The target is a DUF1330 domain-containing protein from Pseudomonadota.

Target sequence: MENLLQPTGDQVRAFRNRQSGEPIAMLNLLKFKSHATYEDGRDSSLSGREAYALYAKNFREIMEPEGVTILYSGDVRGLLIGHGDDLWDAVALIRYPNTQVMLDMLRNEAYQAAQHHRAAGLEGQLLVECGEGFGF

Starting antibody Fv, numbered sequentially along each chain: VH: QVKLVESGGGVVQPGRSLRLSCEASGFTLMYFDMHWVRQAPGKGLEWVAVIGVEEDKKYYADSVKGRFTISRDNSKNTVFMQMDSLRAEDTAVYYCHRMRDNKGKLYDYWGQGTLVTVSS VL: DIQMTQSPSTLSASVGDRVTITCRASQSIDDYLAWYQQKAGKAPKLLIYKASNLESGVPSRFSGSGSETDFTLTISSLQPDDVATYYCQQYDSSLLTFGQGTKVEIK

This is the structural model for those sequences.
């Protein structure tokens, strides 16, 4: 699997086409840069994690009033089952009231204004769409 | 923070082609409609083309249909306009333009423009 | 296409004068109308959006009014810095259209 920063056009179309009006949970599997690197070339003393935290603060301020909930976030500590050498650094599980709320976020001007912090801090991620409810 | 930078303008003979580029920064281009607007010397603003977010739908002004093609490369955060079969009346400054109404507020951004001159 | 008819084409007034520029749409555009100021050699600058809302940083001497088909840009007291060409633009349709412009001069 390959960690990336942005979806493809096909992934966005599939995401839009799967929408049902029901809540979704988005599983973020995050890898941070060791040091933040900003597109505008500014010098920064921030770690990648610290730059990402600036983005995450802005995300909460914008999206919590829209009904978005952080269900969980935490550091990856290791594998208990399985094997692999290149683990993610952190996990975040975010509930959206529906797909359209997330699509609207992606076009939100204040959200986009903070994206340079995300790009500066994030090496890459997987972003996995999950339905709400339990199969078990 | 939002910045649009056009390039690729120049002097060409009628019937030739040019490709304009608009590099975006400060936002993720794939989530926005992007426009080209032109202005002939001493004349008013003329809308030329749009590439939309939904399935990259493209629309053109009648004056350029069949000759101009708008496109984008989201990996480069860049919009293009391929201009074929250029005519003298295509001489203009070409602006890259992002425009969106969001909850009653208009978010409006322009590049600096790039000059295209079509002359023999 | 929605045609935008702007008048006058040229306006000459003294510093301190109240000036008015009108814009008419060929069909109702509700209030999806923007006004731009353009100075020589520069990209257009947004002044007014949604017919009457002043963009951040624009002097309060600028105001807009109208809806449906008839719109007005007003400068309550013309200043030397206001010498420019002004354009209306509809954005009710993604096929954007502009008025032909009004050149404002100090006499």
């Amino acid at each position: 699997m390959e960690n990336l920063l942005q979806p493809t056009g096909d992934q966005v179309r599939a995401f839009r086409n799967r929408q049902s009006g029901e809540p979704i949970a988005m599983l973020n599997l995050l890898k941070f840069k060791s040091h933040a690197t900003y597109e505008d070339g500014r010098d920064s003393s921030l770690s990648g994690r610290e730059a990402y935290a600036l983005y995450a603060k802005n995300f909460r301020e914008i999206m919590e009033p829209e009904g978005v909930t952080i269900l969980y976030s935490g550091d990856v500590r290791g594998l208990l089952i399985g094997h692999g050498d290149d683990l993610w650094d952190a996990v975040a599980l975010i509930r959206y009231p529906n797909t359209q709320v997330m699509l609207d976020m992606l076009r939100n001007e204040a959200y986009q204004a903070a994206q340079h912090h995300r790009a500066a801090g994030l090496e890459g991620q997987l972003l996995v769409e999950c339905g709400e409810g339990f199969g078990f | 923070q939002v910045k649009l930078v056009e390039s690729g303008g120049g002097v060409v003979q009628p019937g030739r082609s040019l490709r304009l580029s608009c590099e975006a920064s400060g936002f993720t281009l794939m989530y926005f409609d992007m426009h080209w607007v032109r202005q002939a010397p001493g004349k008013g603003l003329e809308w030329v083309a749009v590439i939309g977010v939904e399935e990259d739908k493209k629309y053109y002004a009648d004056s350029v249909k069949g000759r101009f093609t708008i496109s984008r490369d989201n990996s480069k955060n860049t919009v293009f306009m391929q201009m074929d079969s250029l005519r003298a009346e295509d001489t203009a400054v070409y602006y890259c333009h992002r425009m969106r109404d969001n909850k009653g507020k208009l978010y409006d951004y322009w590049g600096q423009g790039t000059l295209v001159t079509v002359s023999s | 296409d929605i045609q935008m008819t702007q008048s006058p084409s040229t306006l000459s007034a003294s510093v301190g004068d109240r000036v008015t520029i009108t814009c008419r749409a060929s069909q109702s555009i509700d209030d999806y109308l923007a006004w731009y100021q353009q100075k020589a050699g520069k990209a257009p600058k947004l002044l007014i959006y949604k017919a009457s809302n002043l963009e951040s940083g624009v002097p309060s001497r600028f105001s807009g009014s109208g809806s449906e088909t008839d719109f007005t840009l007003t400068i309550s007291s013309l200043q030397p810095d206001d010498v420019a060409t002004y354009y209306c633009q509809q954005y009710d349709s993604s096929l954007l259209t502009f008025g032909q412009g009004t050149k404002v001069e100090i006499k």

All structures and changes in binding described here were predicted by computation, and none was checked by experiment.

Trial 1 changed heavy-chain Tyr31 to Phe, Phe32 to Tyr, Arg100 to Leu and Tyr107 to Trp. On the target, Tyr31 had hydrogen-bonded to Gln6 and Arg107 and touched Leu106, while Phe32 lay against Arg107 and Gln112. Arg100 had bonded to the backbone of target Arg107, and Tyr107 rested on target Glu109. The variant badly underperformed its parent, the starting design, in silico. No reliable pose emerged, so the cause could not be traced.

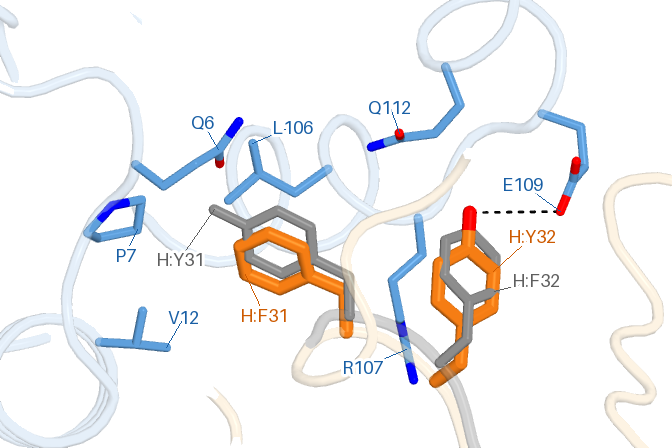
Heavy-chain Tyr31 to Phe and Phe32 to Tyr near target Gln6, Leu106, Arg107 and Gln112, with old side chains gray, new ones orange and target residues blue. These views use one predicted model apiece and draw its polar contacts as dashes; the text counts only contacts that most of the models share.

Trial 2 changed heavy-chain Tyr31 to Arg, Phe32 to Met, Arg98 to Gln and Arg100 to Gly. Of these, Arg98 had formed a salt bridge with target Glu109, and the others had gathered around target Arg107. The set was computed to be strongly unfavorable. Its placement was uncertain, though losing a charge pair and two aromatic rings could plausibly have been costly.

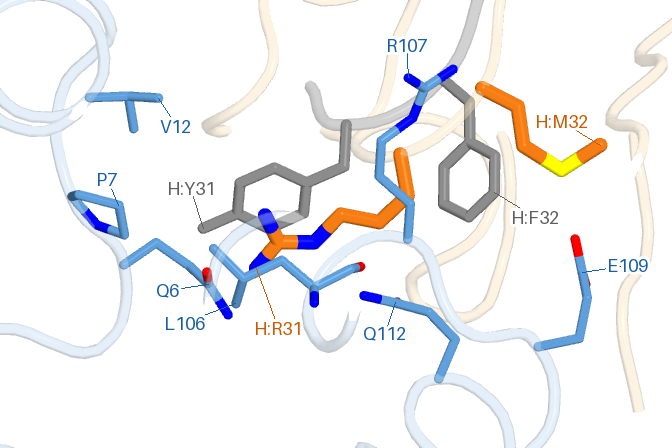
Heavy-chain Tyr31 to Arg and Phe32 to Met, overlaid on the parent's pose near target Gln6, Leu106, Arg107 and Gln112.

Trial 3 paired heavy-chain Met30 to Ile with Arg100 to Asp. Met30 had leaned on target Pro7, and Arg100 had held its positive charge close to that of target Arg107. In silico, the pair underperformed by a wide margin and gave no dependable pose. Offering the target's arginine an opposite charge was not enough, at least alongside Ile30.

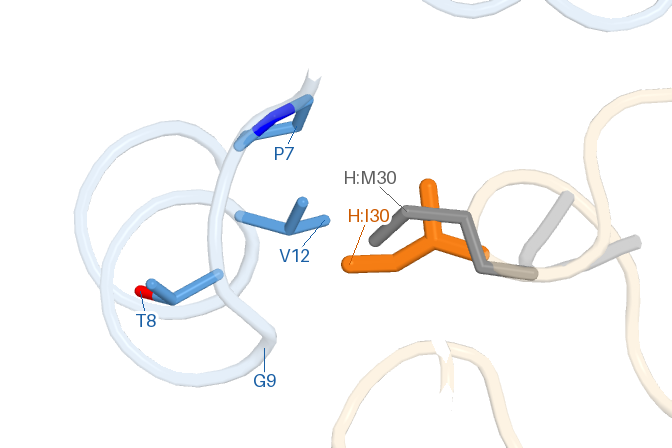
Heavy-chain Met30 to Ile beside target Pro7, Thr8, Gly9 and Val12.

Trial 4 changed heavy-chain Gly26 to Leu, Thr28 to Pro, Tyr31 to Arg and Arg100 to Trp. Gly26 had only grazed target Glu39 and Gln112, whereas Thr28 touched Gln6 and bonded to Gln112 through both backbone and side chain. Tyr31 and Arg100 had bonded to target Arg107. The computed effect was very unfavorable, and the binding geometry was unresolved. Proline lacks a backbone NH and restricts a loop, so it was one possible cause.

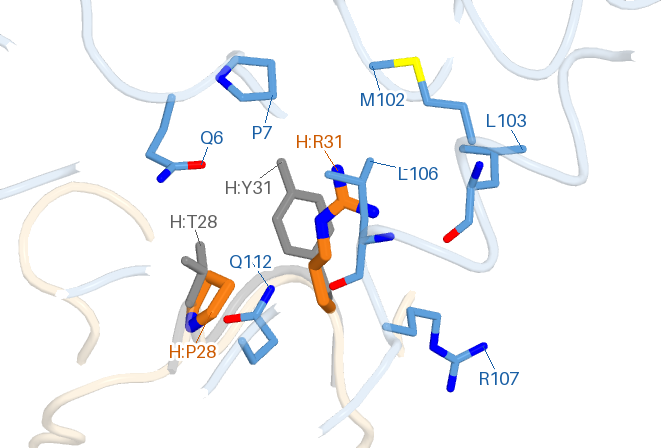
Heavy-chain Tyr31 to Arg and Thr28 to Pro, overlaid on the parent's pose near target Gln6, Pro7, Arg107 and Gln112.

Trial 5 changed heavy-chain Gly26 to Ala, Tyr31 to Glu, Arg98 to Leu and Tyr109 to Trp. Gly26 and Tyr109 had only brushed the target, while Tyr31 reached its Gln6, Leu106 and Arg107, and Arg98 paired with its Glu109. This variant also underperformed heavily in silico, with no trustworthy pose. As in trial 2, removing both the Tyr31 ring and the Arg98 charge may have mattered.

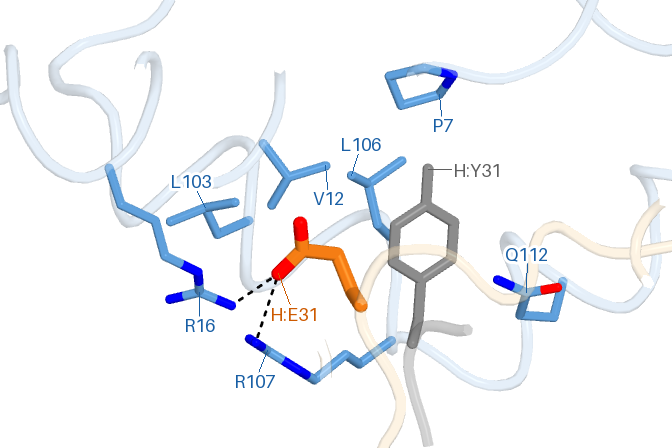
Heavy-chain Tyr31 to Glu among target Pro7, Val12, Leu106 and Arg107.

Trial 6 changed heavy-chain Glu54 to Asp in CDR-H2 and Asn102 to Gln in CDR-H3. Neither original residue had made steady contact with the target. The pair was computed to be favorable, and the variant became the parent. Asp54 formed a salt bridge with target Arg16, while Gln102 settled against target Asn108 and Glu109 and hydrogen-bonded to the latter's backbone. A shorter acid and a longer amide apparently suited the available distances, though their contributions could not be separated.

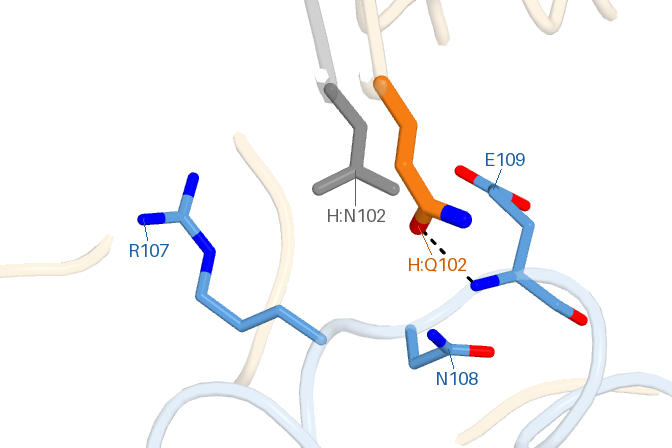
Heavy-chain Asn102 to Gln beside target Arg107, Asn108 and Glu109.

Trial 7 changed heavy-chain Gly26 to Asn, Tyr31 to Phe, Gln102 to Phe and Tyr107 to Ile. Gly26 had been peripheral, Tyr31 had met target Leu106 and Arg107, and Gln102 and Tyr107 had both touched target Glu109. The result fell far short of the parent in silico. Asn26 reached target His116, Phe31 added target Pro7, and Ile107 still touched Glu109. Phe102 stayed in place but lost the backbone hydrogen bond, suggesting that the added packing did not make up for polar bonding.

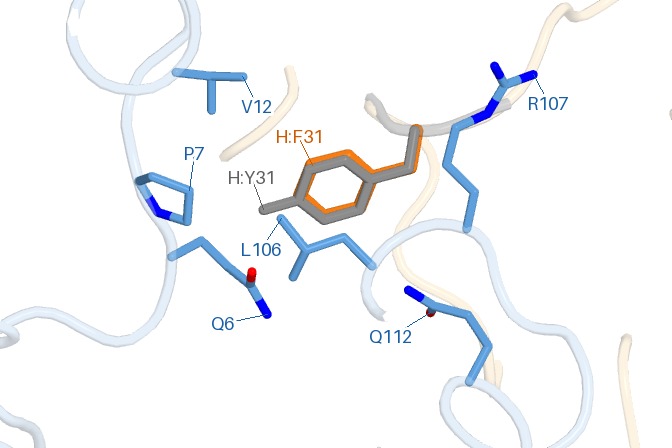
Heavy-chain Tyr31 to Phe near target Gln6, Pro7, Leu106 and Arg107.

Trial 8 combined heavy-chain Phe32 to Tyr with Asp56 to Tyr. Phe32 had rested on target Arg107 and Gln112, and Asp56 had no persistent contact. The combination was computed to be highly unfavorable. Without a credible pose, the contacts offered no explanation.

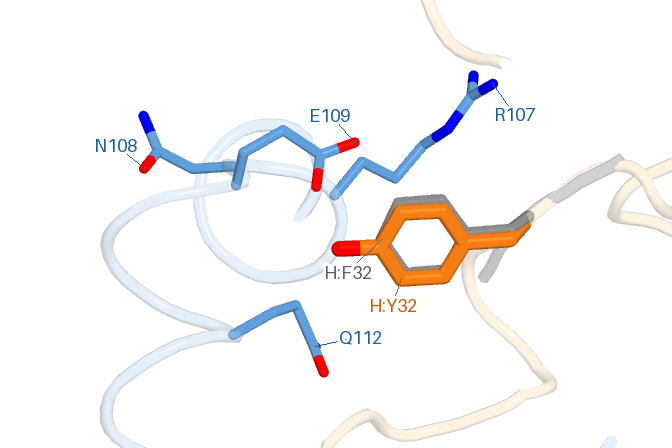
Heavy-chain Phe32 to Tyr, overlaid on the parent's pose near target Arg107, Asn108, Glu109 and Gln112.

Trial 9 changed heavy-chain Gly26 to Thr, Thr28 to Tyr, Asp54 to Asn and Tyr107 to Trp. On the target, Gly26 had skimmed Glu39 and Gln112, Thr28 had bonded to Gln6 and Gln112, Asp54 had paired with Arg16, and Tyr107 had touched Glu109. The variant underperformed sharply in silico and could not be placed reliably. Neutral Asn54 could not have kept the salt bridge, and the larger rings may have fitted poorly.

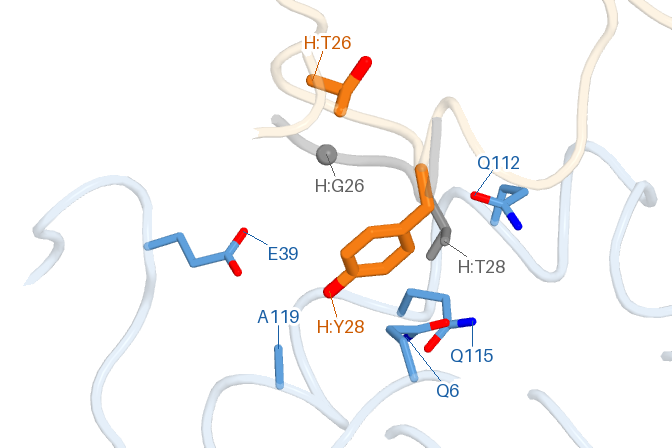
Heavy-chain Thr28 to Tyr and Gly26 to Thr near target Gln6, Glu39, Gln112 and Gln115.

Trial 10 changed heavy-chain Phe27 to Leu, Tyr31 to Asp, Asp54 to Ser and Tyr107 to Arg. These had contacted, respectively, target Gln112, the Leu106 and Arg107 pair, Arg16 and Glu109. The computed change was again very unfavorable, with no convincing pose. Three aromatic rings and a charge partner had gone together, so none could be singled out.

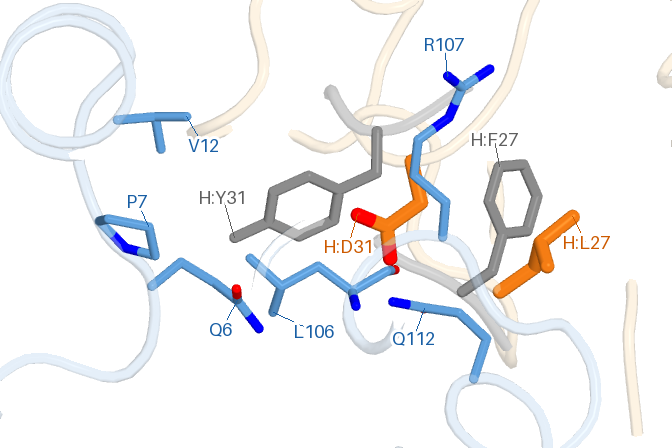
Heavy-chain Tyr31 to Asp and Phe27 to Leu, overlaid on the parent's pose near target Gln6, Leu106, Arg107 and Gln112.

Trial 11 changed heavy-chain Met30 to Ile and Phe32 to Leu in CDR-H1. Met30 had covered target Pro7 and Val12, and Phe32 had lain against target Arg107 and Gln112. The variant greatly underperformed in silico, leaving its pose in doubt. Both substitutions kept hydrophobic character, so shape may have mattered: branched side chains had replaced a flexible chain and a flat ring.

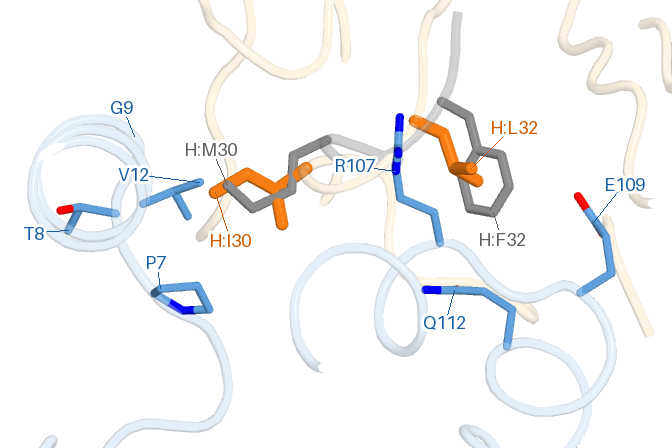
Heavy-chain Met30 to Ile and Phe32 to Leu near target Pro7, Val12, Arg107 and Gln112.

Trial 12 changed heavy-chain Phe32 to Tyr, Met99 to Leu and Arg100 to Asn, along with light-chain Tyr32 to Asp. Only heavy-chain Phe32 and Arg100 had steadily touched the target, both at its Arg107. This variant outperformed in silico and became the parent. Heavy-chain Tyr32 and Asn100 each hydrogen-bonded to the backbone of target Arg107, and Asn100 also bonded to target Glu109. Elsewhere, heavy-chain Asp56 gained a salt bridge with target Arg13, and Tyr31 lost its backbone bond to Arg107. Leu99 and light-chain Asp32 made no lasting contact. Relieving repulsion between the arginines while keeping a hydrogen bond was a plausible reason, although no substitution was isolated.

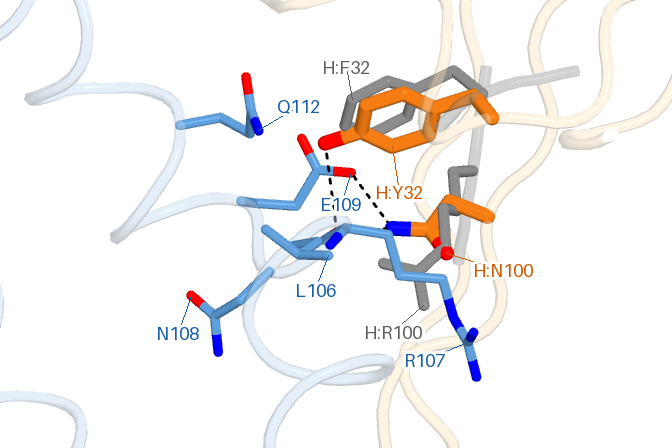
Heavy-chain Phe32 to Tyr and Arg100 to Asn near target Arg107, Asn108, Glu109 and Gln112.

Trial 13 changed heavy-chain Tyr32 to Phe, Gly52 to Leu, Asp54 to Glu and Asn100 to Arg. Tyr32 and Asn100 had bonded to target Arg107, Asp54 had paired with target Arg13 and Arg16, and Gly52 had no steady contact. The set was computed to be unfavorable. Arg100 again sat near the like charge of Arg107, and Phe32 shifted to target Glu109 and Gln112. Neither Leu52 nor Glu54 engaged the target, and heavy-chain Asp56 lost its salt bridge. Poorer charge matching probably contributed.

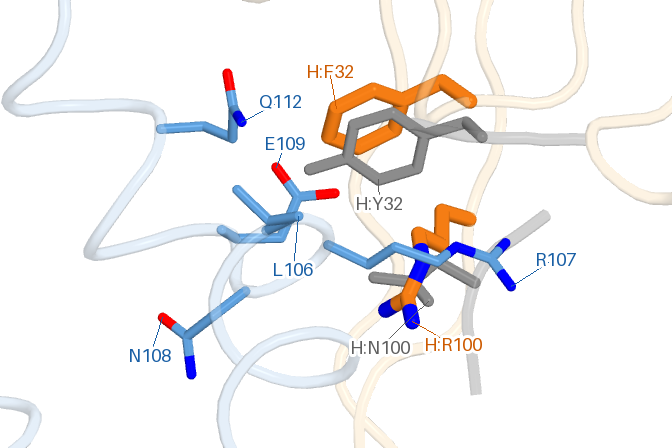
Heavy-chain Tyr32 to Phe and Asn100 to Arg near target Arg107, Asn108, Glu109 and Gln112.

Trial 14 changed heavy-chain Thr28 to Ile and Tyr32 to Phe. Thr28 had touched target Gln6 and hydrogen-bonded to Gln112, while Tyr32 had bonded to the backbone of target Arg107. The pair outperformed in silico and was carried forward as the parent. Ile28 kept the backbone bond to Gln112 and nestled among target Gln6, Gln112 and Gln115. Phe32 lay on Arg107 and Gln112, and heavy-chain Phe27 regained contact with Gln112. Better packing seemed to outweigh the loss of both hydroxyl groups.

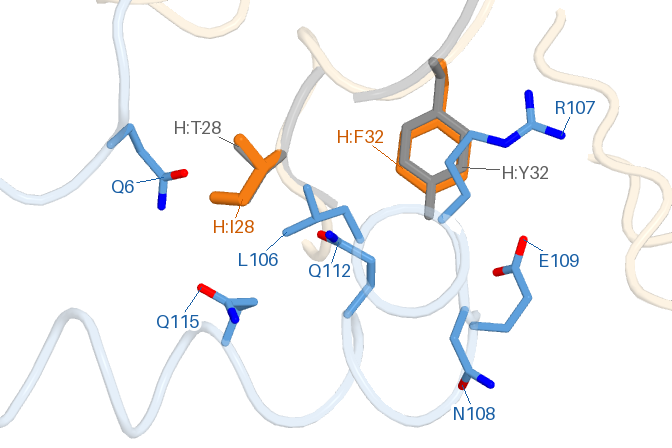
Heavy-chain Tyr32 to Phe and Thr28 to Ile near target Gln6, Arg107, Gln112 and Gln115.

Trial 15 changed heavy-chain Ile28 to Thr, Asn100 to Asp and Gln102 to Tyr, plus light-chain Leu95 to Ser. Ile28 had lain among the target's glutamines, Asn100 and Gln102 had both bonded to its Glu109, and Leu95 had no steady contact. The outcome was computed to be strongly unfavorable. Asp100 gained a salt bridge with target Arg107, Tyr102 bonded to target Asp104 and Asn108, and heavy-chain Asp101 and Tyr109 added hydrogen bonds. However, positions 100 and 102 both let go of Glu109, and Thr28 packed less broadly. Those losses may have outweighed the new contacts.

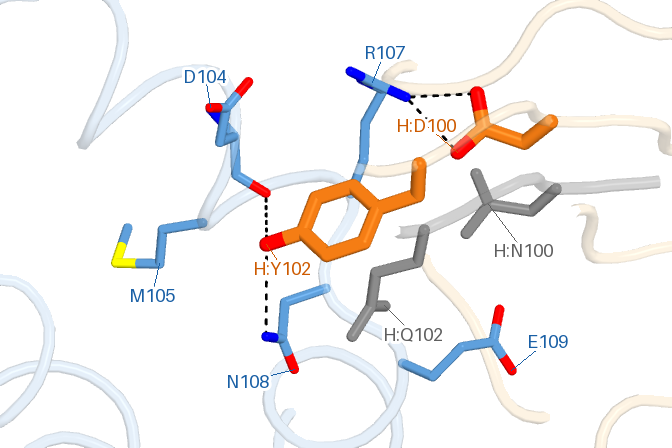
Heavy-chain Gln102 to Tyr and Asn100 to Asp near target Asp104, Arg107, Asn108 and Glu109.

Trial 16 changed heavy-chain Met30 to Thr and Tyr31 to Met. Both had touched target Pro7, and Tyr31 had also met Leu106 and hydrogen-bonded to Gln6. The variant underperformed by a large margin in silico. Thr30 only grazed the target, while Met31 touched its Val12, Leu106 and Arg107 but made no bond to Gln6. Loosening the hold on the target's N-terminal loop was the likely cost.

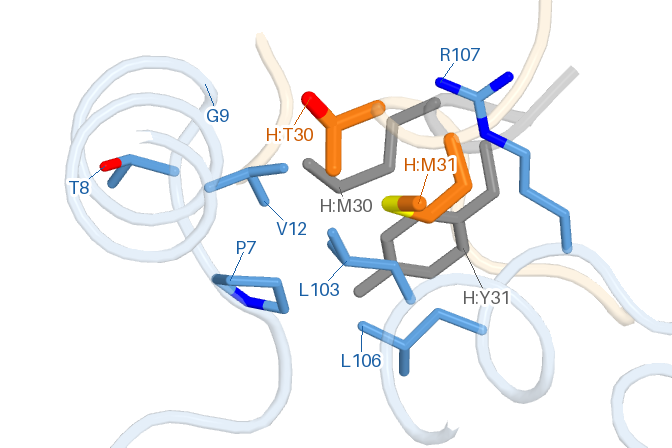
Heavy-chain Tyr31 to Met and Met30 to Thr near target Pro7, Val12, Leu106 and Arg107.

The best design came from trial 14 and far outperformed the start in silico, with a confidently modelled interface. It carried heavy-chain Thr28 to Ile, Glu54 to Asp, Met99 to Leu, Arg100 to Asn and Asn102 to Gln, and light-chain Tyr32 to Asp.

Final sequence: VH: QVKLVESGGGVVQPGRSLRLSCEASGFILMYFDMHWVRQAPGKGLEWVAVIGVDEDKKYYADSVKGRFTISRDNSKNTVFMQMDSLRAEDTAVYYCHRLNDQKGKLYDYWGQGTLVTVSS VL: DIQMTQSPSTLSASVGDRVTITCRASQSIDDDLAWYQQKAGKAPKLLIYKASNLESGVPSRFSGSGSETDFTLTISSLQPDDVATYYCQQYDSSLLTFGQGTKVEIK

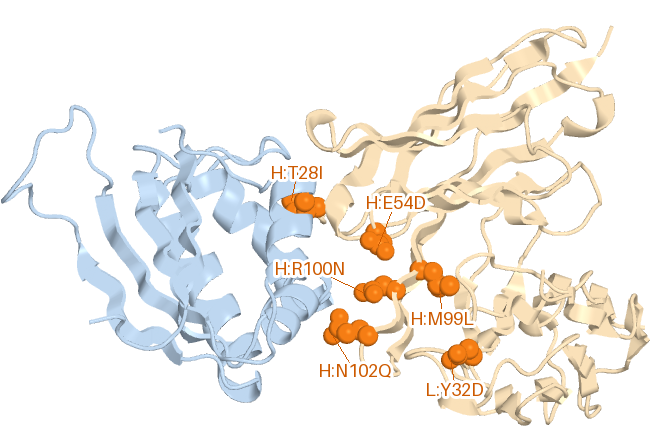
The final complex, with the target pale blue, the binder pale orange and side chains that differ from the start as orange spheres.

For this target, the predictions favored an interface carried by heavy-chain CDR-H1 and CDR-H3. In CDR-H1, they favored Phe27 and a compact hydrophobic Ile28 against target Gln112, flexible Met30 on Pro7, and Tyr31 reaching Gln6 and Leu106. Position 32 suited an aromatic ring, either Phe or Tyr depending on its neighbors. In CDR-H3, they favored neutral amides at 100 and 102, bonding to the backbone of target Arg107 and Glu109. Arg98 and Tyr107 also met Glu109, and Lys103, never varied, paired with target Glu66. Asp was preferred at heavy-chain 54, although its salt bridges were not evident in the final model.

The predictions argued against a charge at heavy-chain 100, a ring at 102, and replacing Gly26, Met30, Tyr31, Arg98 or Tyr107. Because substitutions always came in groups, these preferences remained inferences about combinations.